# Reading a nanobody interface on a Spo0A homolog

The starting design is a 122-residue nanobody (VHH) that sits against a mostly helical surface of the stage 0 sporulation protein A homolog from Pseudobutyrivibrio. All structures and binding outcomes here come from predictions of the interface, with no experiment behind them.

Target sequence: MKVLIVDDEIFALKTLERLLSQEDGVEILQAGDCYDAYMLYEEMHPDIVITDILMKGGIGGEWLIEKLLSLDSKAKIIVCSGRPKADLLKYKLMGAKHCIQKPVKYQELWDCIDDLI

Starting design: QLQLVESGGGLVQPGGSLRLSCEASGFTLSYFNVGWYRQAPGKQRELVAFISTDGSTEFADSVKGRFTISRDNAKNTVYLQMNSLRPEDTAIYYCATPANQLPVPPPGPFYWGKGTPVTVSS

Co-folded model of the target and the binder:
């Protein structure tokens, strides 16, 4: 299973990497911004994308959700965000499968992943 | 040629009910998540409810227990049933779909209808 993790903060990427690596059979792809994430998706076809919303440079995870679903309508996207729970409803309407409020917990993350595989 | 047309708005007293309809033409609505937004004068649009392609539903906290949402795929229509209406529900209600799966996507994340006004007042 290939999982693409997207966050502009290195310790956030390391946290996700640690939580994902607790299970066998996970190949982790990492991107530090949305443009790199889009290119990796197009090239590598990950099974799941886990992305933050607020990223430096003005291009955030909303752009990524829109672009990935335009490229692949079956893209499986989990949002991990520090935004209030009420704001996360929009990302699900946009087509994200799950939204997780930071801080990300092992069980919540894997419940979302297991629902998608 | 693509259209989302809202209907069913109007003037209603507090405690009353309205059913809004969102009918699509030019595309098959059952392939899309469908959301209802509302915008009161001087306020930003806020998401009120949506129904996913699998039939699951989500609601803003401000309307939970009072509003329900459903599909009629044979009529290419989504309904918002609004019960126990309050003056703060007064707004223009818009139907929206994610734009990214449309043949000619508009700018922004959603394709919007024109809106249907709802006034809740004594």

Residues are numbered sequentially along each chain, with no antibody numbering scheme. The binder gathers around target L93, touching it with N33 in CDR1, Y37 and L47 in the framework, F50 in CDR2 and F110 in CDR3. Binder N33 also hydrogen-bonds to the backbone of target K92 and L93. On one flank, binder E58 pairs with target K92; on the other, binder N100 reaches target L69 and S70.

## The hydrophobic center and the CDR2 flank

Round 1 tries F110->I, and the predicted effect on binding is strongly unfavorable. The phenylalanine lies against target K90, L93 and M94, whereas the variant cannot be placed reliably on the target. Isoleucine is also hydrophobic, so the ring's reach and flat shape probably matter.

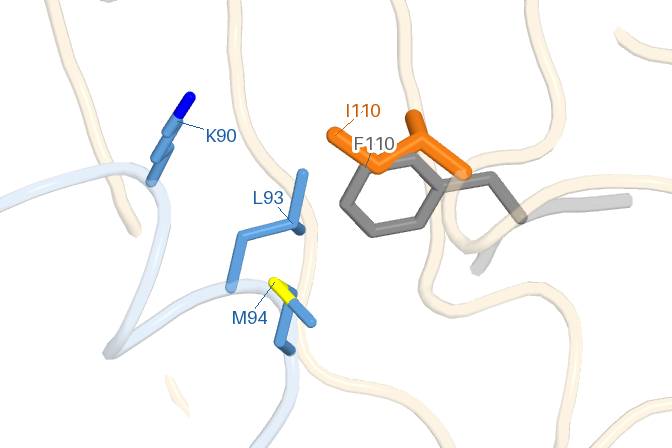
F110->I, with the old side chain in gray, the new one in orange and target K90, L93 and M94 in blue. Here and below, any dashes link polar atoms that lie close in one sampled model; some don't hold up in repeat predictions, and the text doesn't count them.

In round 2, the E58->Y variant is predicted to bind more weakly than the working design, which is still the start. Glutamate touches target L89 and forms a salt bridge with K92. Tyrosine replaces that negative charge with a bulky neutral ring, a plausible cost, though the model gives no dependable pose to inspect.

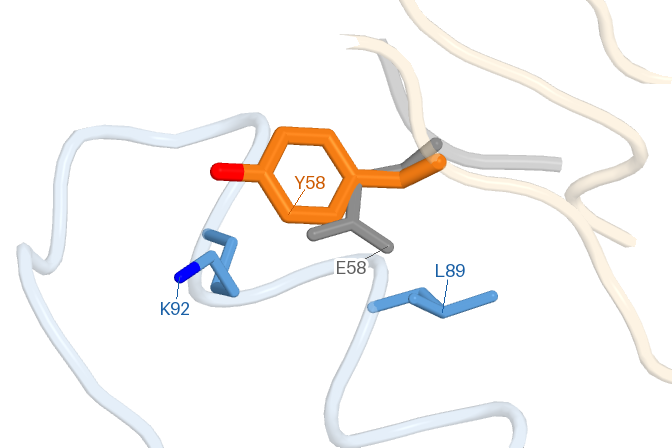
E58->Y beside target L89 and K92.

Computed against the working design, F59->I in round 3 comes out negative for binding. This CDR2 phenylalanine only grazes target L89, and the variant's placement is uncertain, so the contacts do not explain the loss.

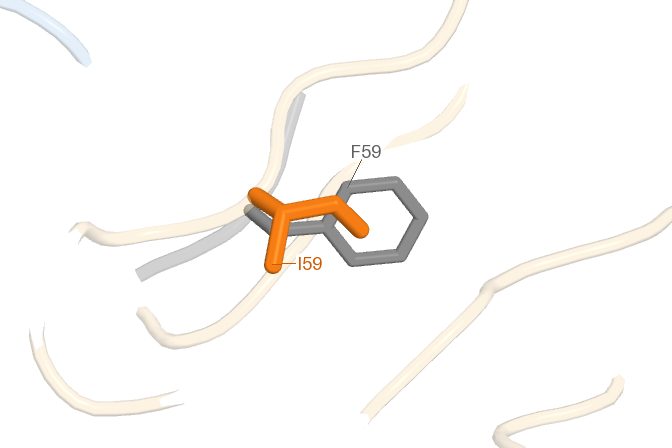
F59->I, with no target residue near enough to be drawn.

Introduced in round 4, F50->R severely compromises predicted affinity. Binder F50 rests on target L89, K92 and L93, and no convincing complex emerges with arginine. A positive charge is probably unwelcome between two leucines and a lysine.

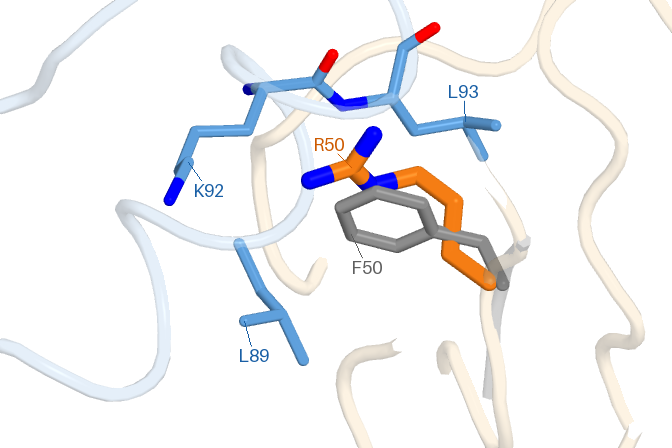
F50->R laid onto the earlier design's pose, with target L89, K92 and L93.

The P98->R variant of round 5 is modelled as a far weaker binder than the working design. This CDR3 proline sits against target M94, while the variant has no trustworthy pose. Proline is compact and restrains its loop, so a long, charged replacement may disturb both the packing and the loop's shape.

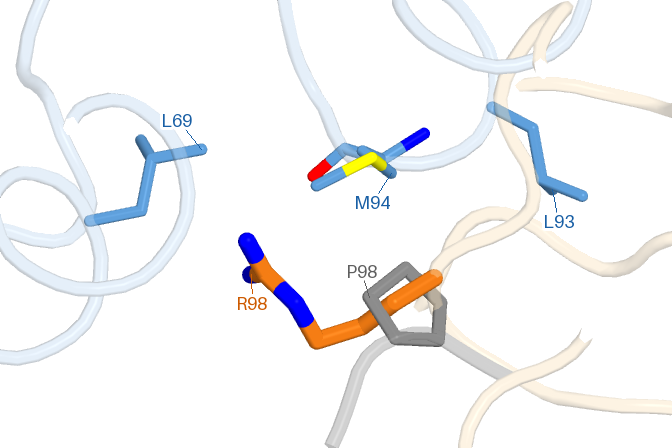
P98->R laid onto the earlier design's pose, with target L69, L93 and M94.

Round 6 tries F50->M, with a favorable predicted effect on binding. Methionine keeps the contacts with target L89, K92 and L93, and its flexible chain may fit among them more easily than a rigid ring.

The surroundings shift too. Binder E58 now lies against target K92, and binder D61 forms a salt bridge with target K85, although binder K64 brings a like charge near that lysine. Binder N100 loses its hold on target L69 and S70. The working design now carries M50.

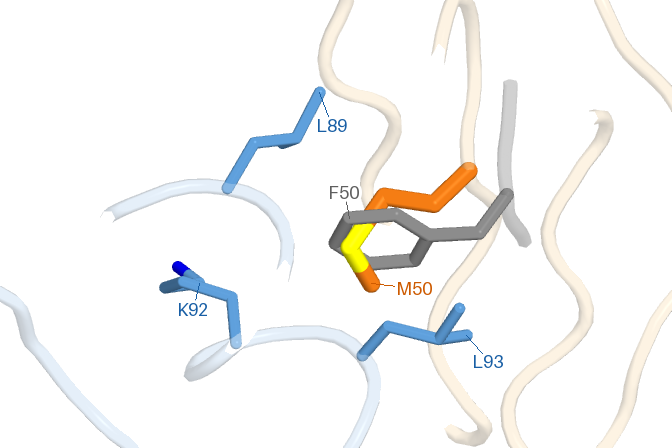
F50->M among target L89, K92 and L93.

## The CDR3 edge near target L69

In round 7, the N100->Y variant is predicted to bind more strongly than the working design. Asparagine only brushes target E66, L69 and S70 at this stage, while tyrosine settles against L69 and S70. The larger side chain seems to span a gap at this edge. Binder D61 and K64 lose their pairings with target K85, one attractive and one repulsive. Y100 joins M50 in the working design.

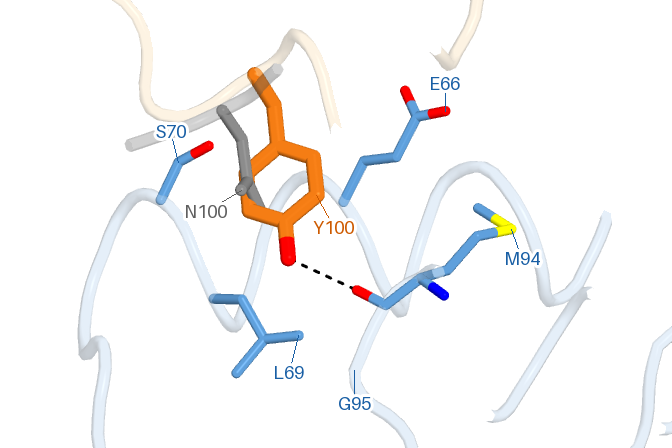
N100->Y with target E66, L69, S70, M94 and G95.

Computed against that design, Y100->W in round 8 is roughly flat for binding. Tryptophan keeps target L69, trades S70 for S73 and hydrogen-bonds to the backbone of M94, while binder K64 again approaches target K85. Either aromatic appears able to cover this surface, and Y100 stays.

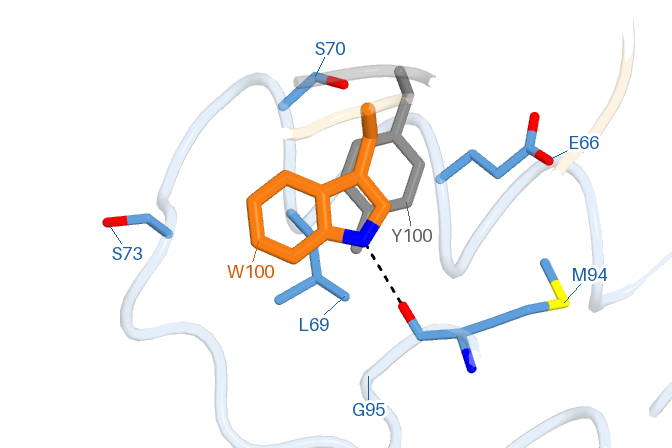
Y100->W with target residues including L69, S70, S73 and M94.

## CDR2 against target L89 and K92

Introduced in round 9, E58->A sharply reduces predicted affinity. Glutamate lies along target L89 and K92 and pairs with the lysine's charge; alanine scarcely reaches L89. The loss may reflect packing, charge or both, since this edit removes them together.

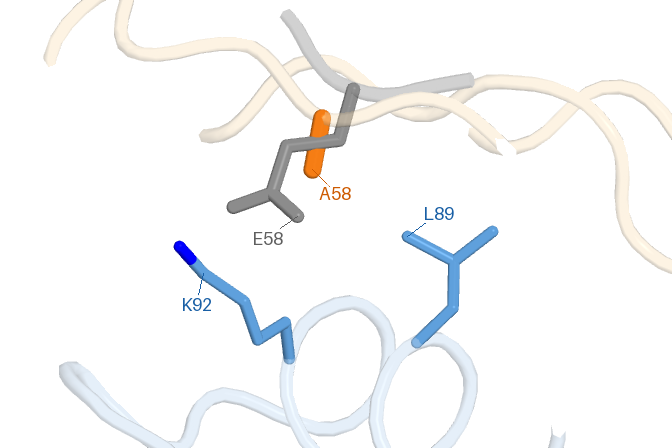
E58->A beside target L89 and K92.

The M50->V variant of round 10 is modelled as a stronger binder than the working design. Valine still touches target L89, K92 and L93, suggesting that a compact hydrophobic group is enough to fill this space. Binder D61 regains its salt bridge with target K85, with binder K64 again close by.

The salt bridge between binder E58 and target K92 disappears, so that pairing alone is unlikely to explain the value of glutamate. The working design now carries V50 and Y100.

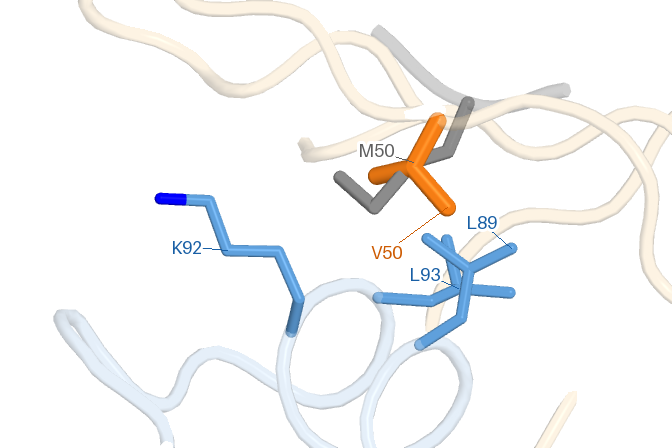
M50->V among target L89, K92 and L93.

## Around target L93 and out to the rim

Round 11 tries Q101->L, and the predicted effect on binding is about neutral. This CDR3 glutamine hydrogen-bonds to the backbone of target L69, which leucine merely skims. The hydrogen bond seems to contribute little, perhaps because water can replace it at the rim. Q101 stays.

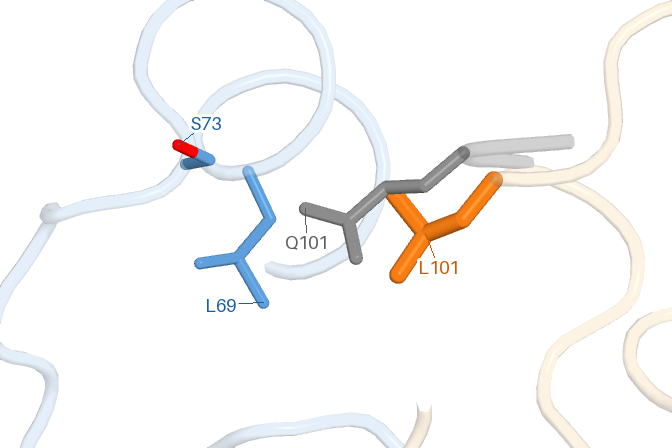
Q101->L near target L69 and S73.

In round 12, the F110->L variant is expected to bind more weakly than the working design. Leucine retains target L93 but gives up K90 and M94. It apparently cannot cover the breadth of surface that the ring does.

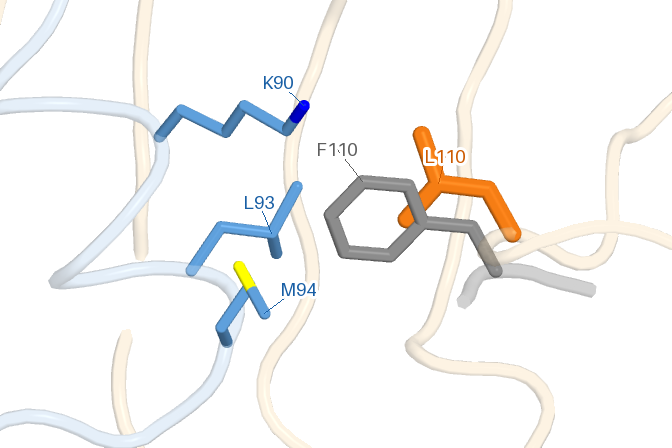
F110->L with target K90, L93 and M94.

Computed against the working design, V50->Y in round 13 is strongly negative for binding. Tyrosine touches target K92 and L93 and hydrogen-bonds to K92, and binder E58 recovers its salt bridge. However, position 50 loses target L89, binder L47 loses target K90, and binder Y100 loses target E66. The bulky, polar-tipped ring probably shifts the binder enough to outweigh the added polar contacts.

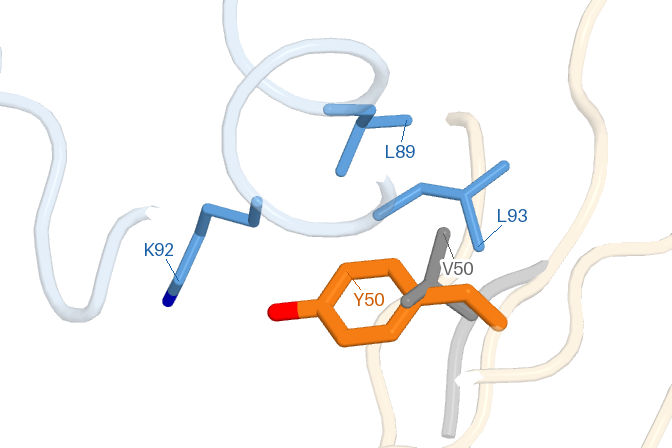
V50->Y among target L89, K92 and L93.

Introduced in round 14, F110->V lowers predicted affinity. Where the ring spans target K90, L93 and M94, valine makes no lasting contact, and binder N33 loses its hydrogen bond to the backbone of target K92. The side chain that suits position 50 appears too short here.

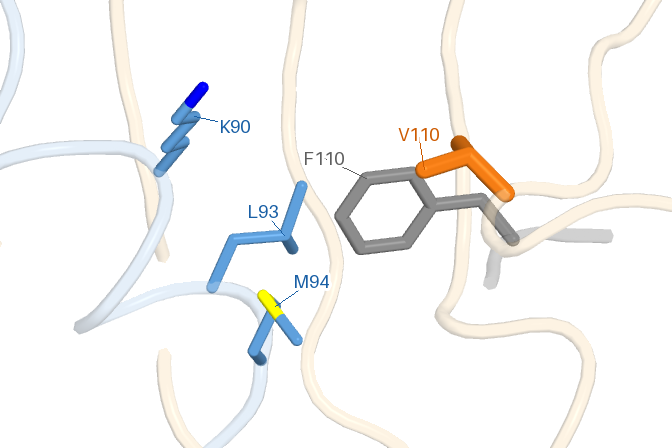
F110->V with target K90, L93 and M94.

The Q101->F variant of round 15 is little different from the working design in modelled binding. Phenylalanine gives up the hydrogen bond to target L69 and finds no stable partner. Binder E58 gains packing against target K92 as binder V50 loses it, and target L93 loses its hydrogen bond with binder N33 and its contact with binder Y37. These shifts do not readily explain a level result, and Q101 is kept.

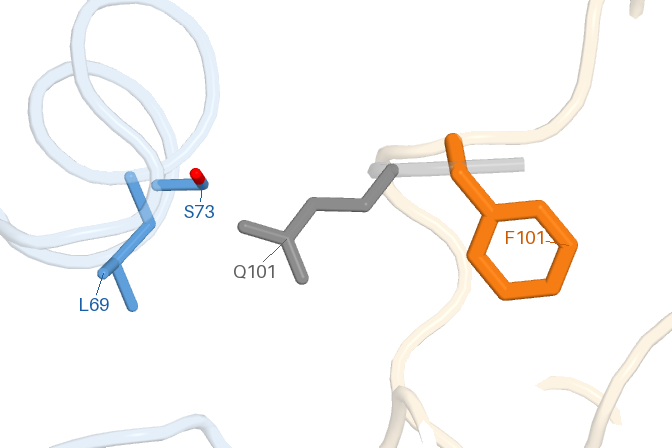
Q101->F near target L69 and S73.

Round 16 tries F110->Y, with an unfavorable predicted effect on binding. Tyrosine holds target L93 but loses K90 and M94, and binder Y100 slips off target L69. An aromatic ring alone is apparently not enough: the added hydroxyl may need room or a polar partner that this spot lacks.

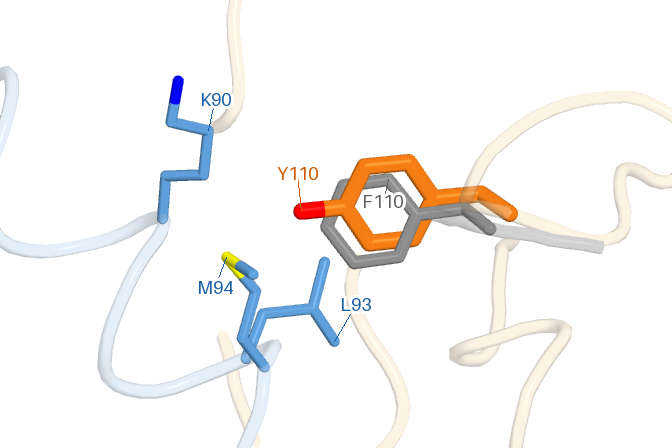
F110->Y with target K90, L93 and M94.

In round 17, the A96->V variant is predicted to bind about as strongly as the working design. At this CDR3 position, both side chains make only glancing contact with target L93. A salt bridge appears between binder D54 and target K97 while binder Y37 leaves target L93, changes that may offset each other. A96 stays.

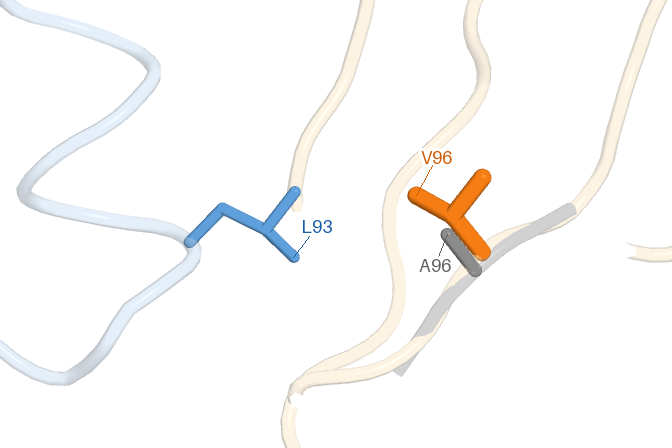
A96->V near target L93.

## What this target wants from a binder

The best design overall is the start with F50->V + N100->Y. It is predicted to bind far better than the start, and its interface is modelled with confidence.

Final design: QLQLVESGGGLVQPGGSLRLSCEASGFTLSYFNVGWYRQAPGKQRELVAVISTDGSTEFADSVKGRFTISRDNAKNTVYLQMNSLRPEDTAIYYCATPAYQLPVPPPGPFYWGKGTPVTVSS

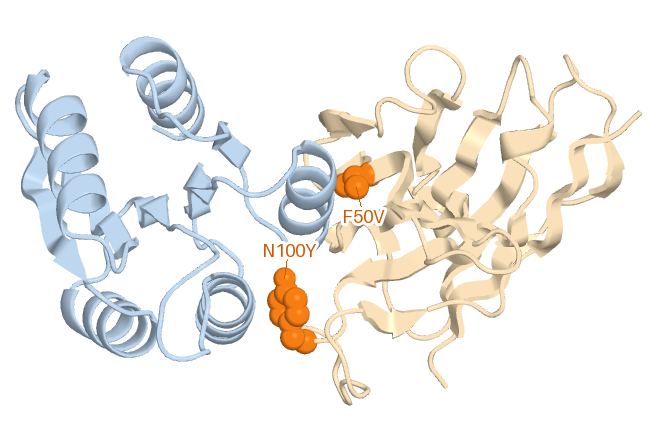
The final complex, with the target in pale blue, the binder in pale orange and the side chains that differ from the start as orange spheres.

The predictions favor well-fitted hydrophobic cover over target L89, L93 and M94, supported by binder Y37 and L47 and by hydrogen bonds from binder N33 to the target backbone. Among the residues tried, binder position 50 does best with compact valine, while position 110 wants phenylalanine. Position 100 favors a large aromatic, tyrosine or tryptophan, against target L69. Binder E58, F59 and P98 are worth keeping, whereas positions 96 and 101 accept the edits tried without clear gain.

The predictions argue against arginine at binder positions 50 and 98, aromatic bulk at 50, and aliphatic or hydroxyl-bearing replacements at 110. They also caution against gaining a hydrogen bond or salt bridge at the expense of the hydrophobic fit.